Nanobody mutations against a bacterial DUF465 domain-containing protein

A lone phenylalanine is the only aromatic residue in this site on a bacterial DUF465 domain-containing protein. The rest of the helical surface is mostly glutamate, lysine and arginine, broken up by alanines and a leucine. All structures and binding outcomes here were computed, and none was measured experimentally.

Target: MDFLRPDIQDRLTKENFEFKKLLEEHRAADERLNYLRNKIRLSAKETIEEVELKKAKLRAKERIYHIVEEFKGRGQ

Starting nanobody: QVQLVESGGGLVQVGGSLRLSCVVSGSIFFFSAVGWYRQAPGKRREMVADIGVFGATNYAGSVKGRFTISRDNAKKTSYLQMNNVKPEDTGVYYCRLTMLRQYWGQGTQVTVSS

Backbone model:
Amino acid sequence: MDFLRPDIQDRLTKENFEFKKLLEEHRAADERLNYLRNKIRLSAKETIEEVELKKAKLRAKERIYHIVEEFKGRGQ
Amino acid sequence: QVQLVESGGGLVQVGGSLRLSCVVSGSIFFFSAVGWYRQAPGKRREMVADIGVFGATNYAGSVKGRFTISRDNAKKTSYLQMNNVKPEDTGVYYCRLTMLRQYWGQGTQVTVSS
């Protein structure tokens, strides 16, 4: 995640399963989206997949941001 | 488009074992964590186990050490191995994909008899 400090990411990955789960989902979605964006032409299924992955990536980022802000608020 | 189908439920004696399966249609399986939940009559749906995209697991305290969640990417399937079952494990078990929307399967009934 480009908007995360590495030290916060490393600590949360070890301490918080929900964070680790969301980060993995965001990364996998992002990698698939990059693949789809580099294709000259998408199938009908791939077009639907791209839309769903964009939504999922955004949702994951929003949940990750919330966890990070709670972590910062606790001085951790 | 995305369908989740649970199976493997049934009657099991206290102390026994049962394996549930959740088959996911579609490639979203590869990009989503899978959660197993259960609901007893008159109670709210509660988390049982989660497995992340790369295999990390998390369990409710009440099932830790007795249940094992796994995933088989080749079959687009998640399994919930239930060992040493107790009467309180009775309920309808659902699988869920957490990434896109709240996608739920239809549920599979597990009944633990004494």

Numbering runs sequentially along each chain, not by an antibody scheme. Each mutant was built on the best design so far and compared with it.

1. L100->D changed a CDR3 leucine that lay against target E52 and A56, its backbone hydrogen-bonded to target R59. For this mutation, predicted binding was far lower. No reliable complex emerged, plausibly because aspartate removed a greasy contact and put negative charge near target E52.

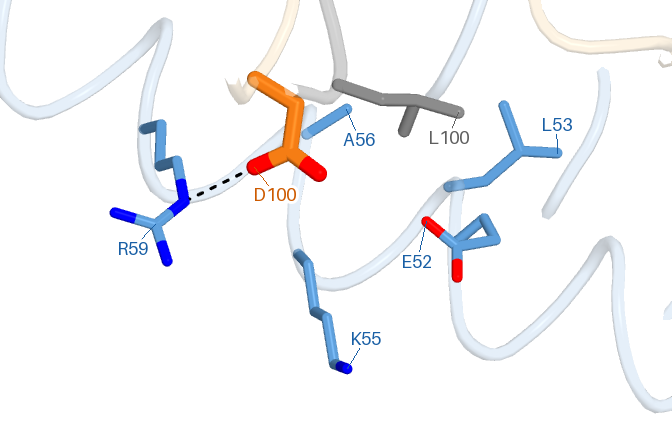
Binder L100->D near target E52, L53, K55, A56 and R59, with the old side chain gray, the new one orange and target residues blue. Each close-up shows one of several predicted models, with close polar atoms joined by dashes; a bond that most other predictions lack is treated as absent in the text.

2. N58->I replaced a CDR2 asparagine resting on the target's phenylalanine, F17. Following this change, the binder was predicted to bind much more weakly, and its placement became uncertain. Isoleucine looks a natural partner for a ring, but its branched shape may have fitted poorly.

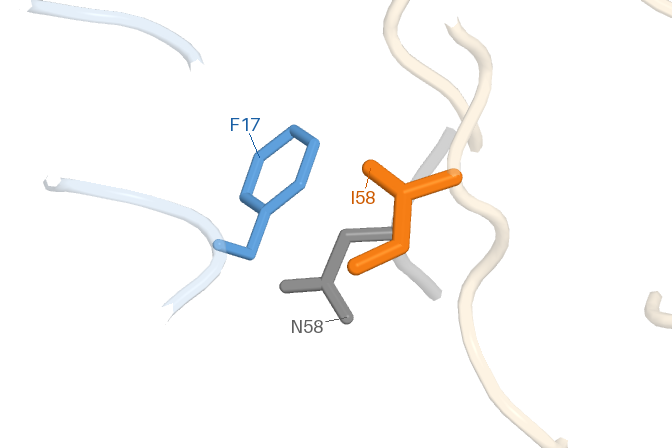
Binder N58->I beside target F17.

3. G52->E came paired with L100->D. The CDR2 glycine only grazed target F17 and E24, while the leucine contacted target E52, A56 and R59. Put simply, the pair was expected to make the binder stick far less tightly. No dependable pose was found. L100->D had done similar damage alone, so the glutamate's effect could not be read.

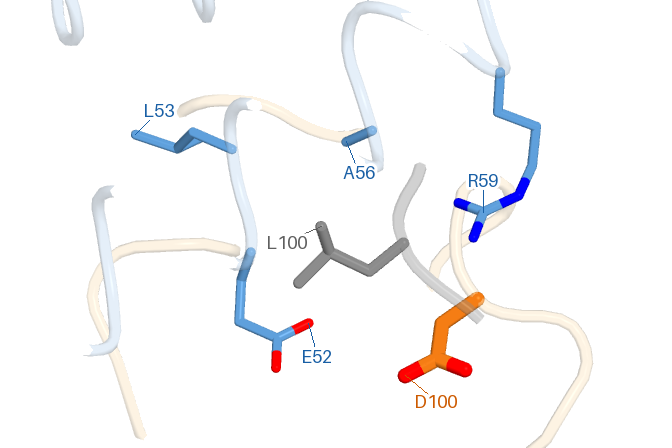
Binder L100->D laid onto the earlier design's pose, with target E52, L53, A56 and R59.

4. A56->W enlarged a CDR2 alanine that touched target K20. On this mutant, predicted binding went down. With no trustworthy complex to inspect, my guess is that the indole was too big for the space.

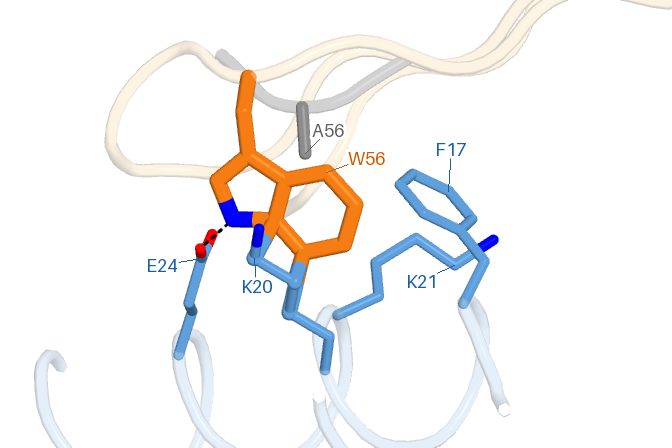
Binder A56->W with target F17, K20, K21 and E24.

5. D50->S shortened a CDR2 aspartate that sat against target F17. With serine there, predicted affinity decreased sharply, and the binder had no well-defined position. Losing a negative charge near target K21 may have mattered, since later modelling showed a salt bridge between D50 and that lysine.

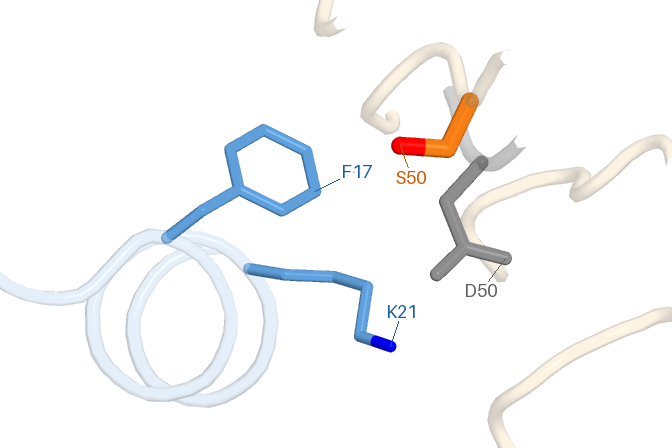
Binder D50->S with target F17 and K21.

6. T98->L swapped out a CDR3 threonine that hydrogen-bonded to target E25. Predicted engagement of the target waned greatly, leaving no convincing pose. Leucine is larger and lacks the hydroxyl, so it may have crowded the glutamate while offering it no polar partner.

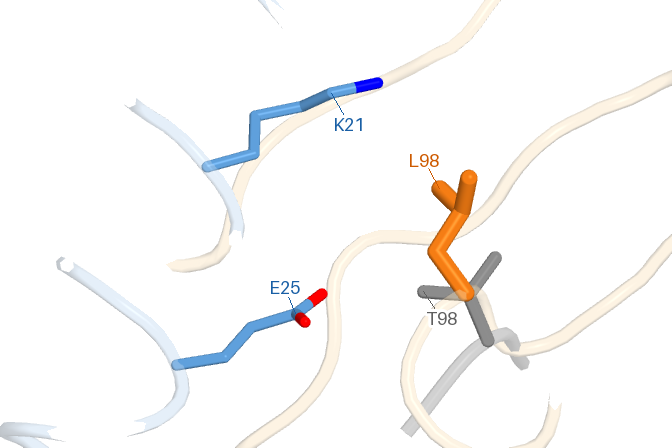
Binder T98->L with target K21 and E25.

7. F54->A removed a CDR2 ring that lay on target E24, to which this residue's backbone also hydrogen-bonded. For the alanine mutant, computed binding was lower. Its pose was unresolved, but a methyl group presumably covered too little of the glutamate's side chain.

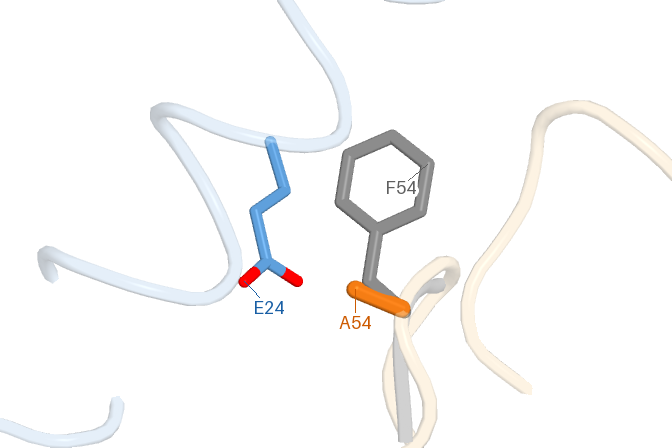
Binder F54->A beside target E24.

8. F31->V altered a CDR1 phenylalanine touching target A28, R32 and L53. Following the swap, the binder was predicted to bind more strongly, and this became the best design so far. Valine kept target A28 and L53 and traded R32 for A29, suggesting that a compact hydrophobe suited this shallow nonpolar patch. The gain came even though binder L100 lost its contact with target E52 and its hydrogen bond to R59.

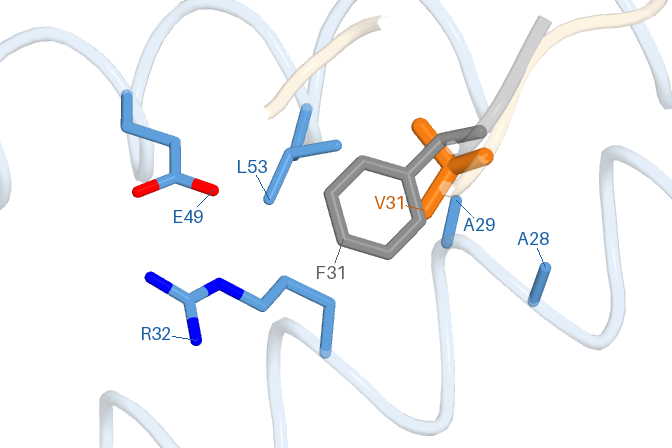
Binder F31->V with target A28, A29, R32, E49 and L53.

9. V31->P changed the new valine, which sat on target A28, A29 and L53. In short, proline was predicted to make the binder stick much less tightly. No credible complex formed. Proline is also small and nonpolar, so its constrained backbone and missing amide hydrogen are the likelier problem.

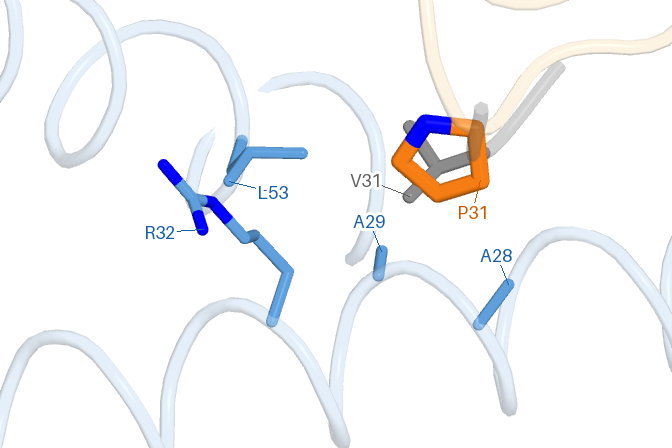
Binder V31->P with target A28, A29, R32 and L53.

10. F54->Y added a hydroxyl to the ring that contacted target E24 alongside a backbone hydrogen bond. Here, predicted binding went up, and tyrosine was carried forward with V31. It still lay on target E24, but the hydrogen bond disappeared, so the contacts did not explain the gain. A polar tip may simply suit these charged surroundings.

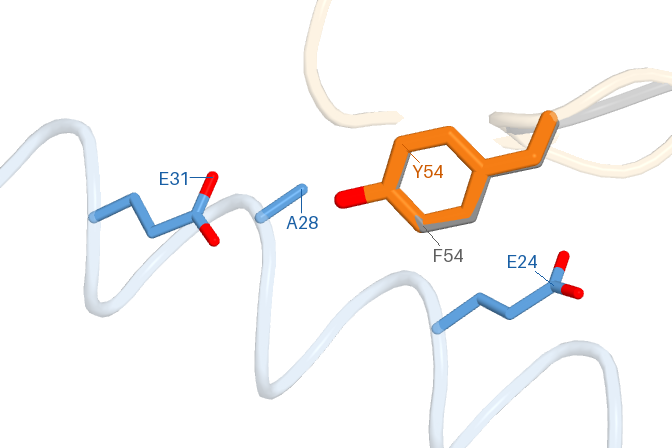
Binder F54->Y with target E24, A28 and E31.

11. N58->D put a charge on the asparagine next to target F17. With this mutation, predicted affinity stayed about the same, and asparagine was retained. Aspartate still touched target F17, while binder T98 exchanged a contact with target K21 for one with E25. Taken with the isoleucine result, this suggested that shape or polarity mattered more than charge at position 58.

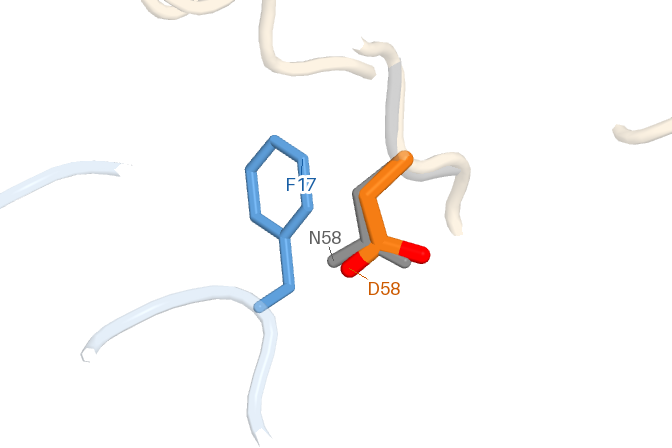
Binder N58->D beside target F17.

12. V53->P and M99->F were made together. The CDR2 valine touched target E24 and E25, and the CDR3 methionine touched target E25 and A56. Modelled engagement of the target intensified, and both mutations joined the best design so far.

Proline kept valine's contacts and added target A28. Phenylalanine kept methionine's, reached target A29 and made a backbone hydrogen bond to R59. Binder Y54 regained its backbone bond to target E24 and spread onto R27 and A28, while binder T98 lost its K21 contact and E25 hydrogen bond. Proline may have set the loop's shape and the ring may have covered the alanines better, but neither was tested alone.

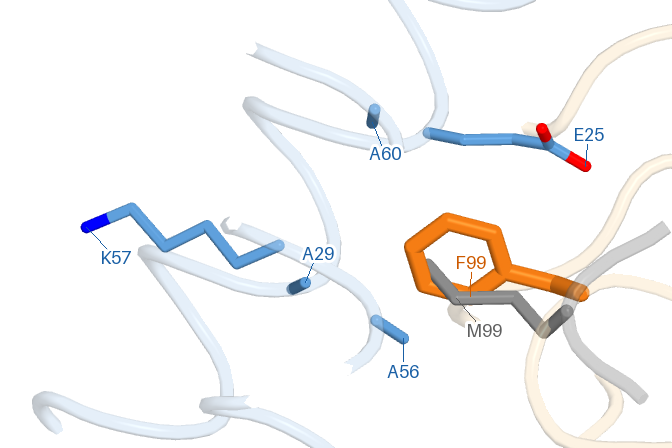
Binder M99->F with target E25, A29, A56, K57 and A60.

13. A56->T changed the binder alanine, which by then touched target F17 and K20 and made a backbone hydrogen bond to E24. For threonine, predicted binding was lower. It kept all those interactions and added packing against target E24, and binder Y54 gained a hydrogen bond to the backbone of target A28. These contacts did not account for the drop, though both threonine and tryptophan pointed toward limited room.

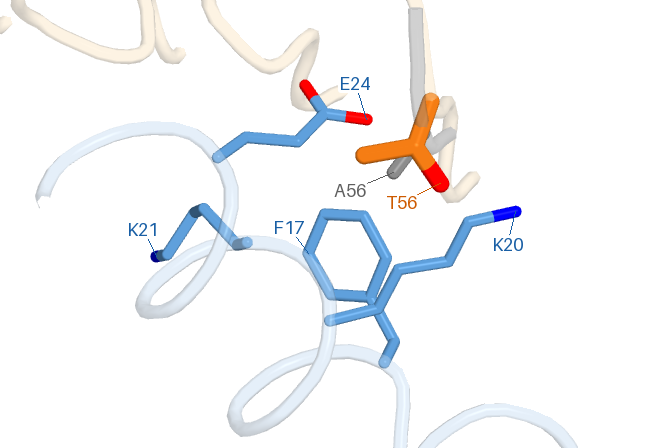
Binder A56->T with target F17, K20, K21 and E24.

14. S32->W replaced a CDR1 serine that only brushed target E25. Following this mutation, the binder was expected to bind more weakly. Tryptophan reached target A56, but binder F99 came off target E25 and A29, and binder S27 lost a hydrogen bond to target E49. The indole probably competed with F99 for the same surface.

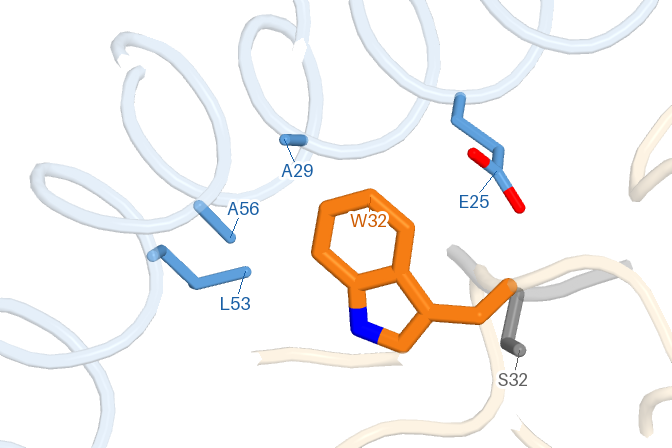
Binder S32->W with target E25, A29, L53 and A56.

15. G52->N and P53->R changed neighbours in CDR2. The glycine had minimal contact with target E24, and the proline rested on target E24, E25 and A28. Put simply, the pair was predicted to make the binder stick far less tightly. No clear pose remained. Arginine might seem attractive beside two glutamates, but either mutation could have crowded or reshaped the loop.

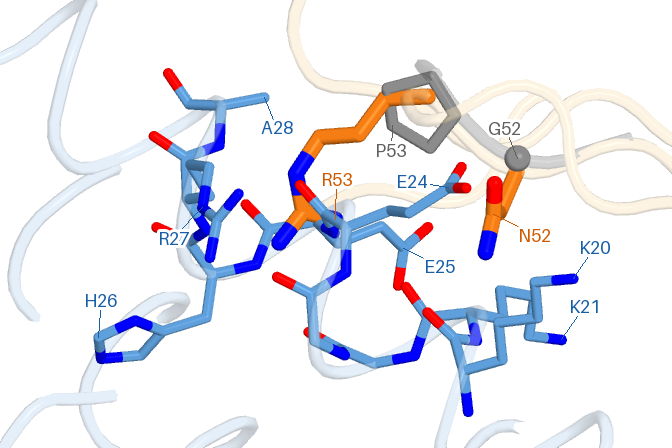
Binder P53->R and G52->N laid onto the earlier design's pose, with target K20 through A28.

16. S27->G and Y54->F each removed a hydroxyl. The CDR1 serine hydrogen-bonded to target E49. The tyrosine lay on target E24, R27 and A28, with a backbone hydrogen bond to E24 and another bond to E31. On this double mutant, predicted binding went down steeply, and neither change was kept.

Glycine made no consistent contact, and phenylalanine kept everything except the bond to target E31. In CDR3, F99 lost target A29 and its R59 bond, and R101 lost its salt bridge to target E52, although L100 picked up target K55. Losing two hydrogen bonds to glutamates may have shifted the whole binder, but each mutation's share is unknown.

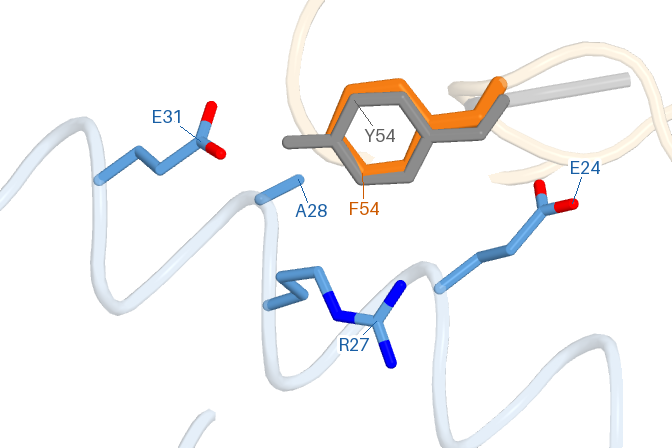
Binder Y54->F with target E24, R27, A28 and E31.

The overall best was mutant 12, carrying F31->V, V53->P, F54->Y and M99->F. It was predicted to bind far better than the starting nanobody, with moderate confidence in the modelled interface.

Final nanobody: QVQLVESGGGLVQVGGSLRLSCVVSGSIFFVSAVGWYRQAPGKRREMVADIGPYGATNYAGSVKGRFTISRDNAKKTSYLQMNNVKPEDTGVYYCRLTFLRQYWGQGTQVTVSS

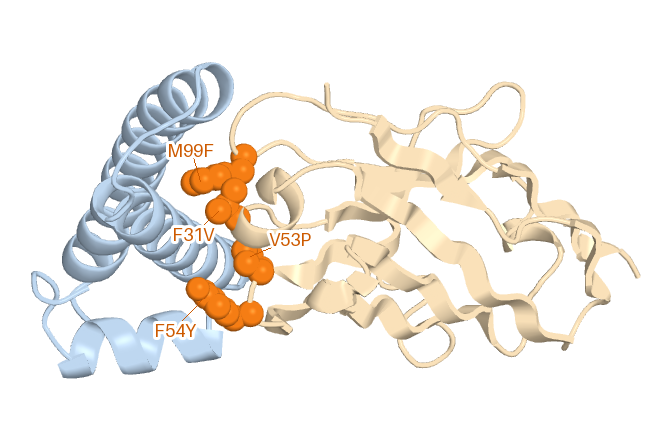
The whole final complex, with the target pale blue, the binder pale orange and side chains that differ from the start as orange spheres.

For this target, the predictions favored nonpolar cover over its alanines and L53. That meant compact valine at binder position 31, leucine at 100, and proline at 53 together with phenylalanine at 99. Position 54 did best with an aromatic ring, preferably tyrosine, lying along target E24 and R27.

Around that core, they favored polar partners for the target's charges: binder D50 for K21, Y54 for E31, S27 for E49 and R101 for E52, though the last was never varied. Backbone hydrogen bonds from binder 33 to target E25, 54 through 56 to E24, and 99 and 100 to R59 completed the interface. Near target F17, the preference was for alanine at binder 56 and asparagine or aspartate at 58.

The predictions disfavored larger side chains at binder 32, 56 and 98, proline at 31, serine at 50, alanine at 54, isoleucine at 58 and aspartate at 100. They also argued against replacing G52 and P53 together with larger polar residues, or removing the hydroxyls at 27 and 54 at once.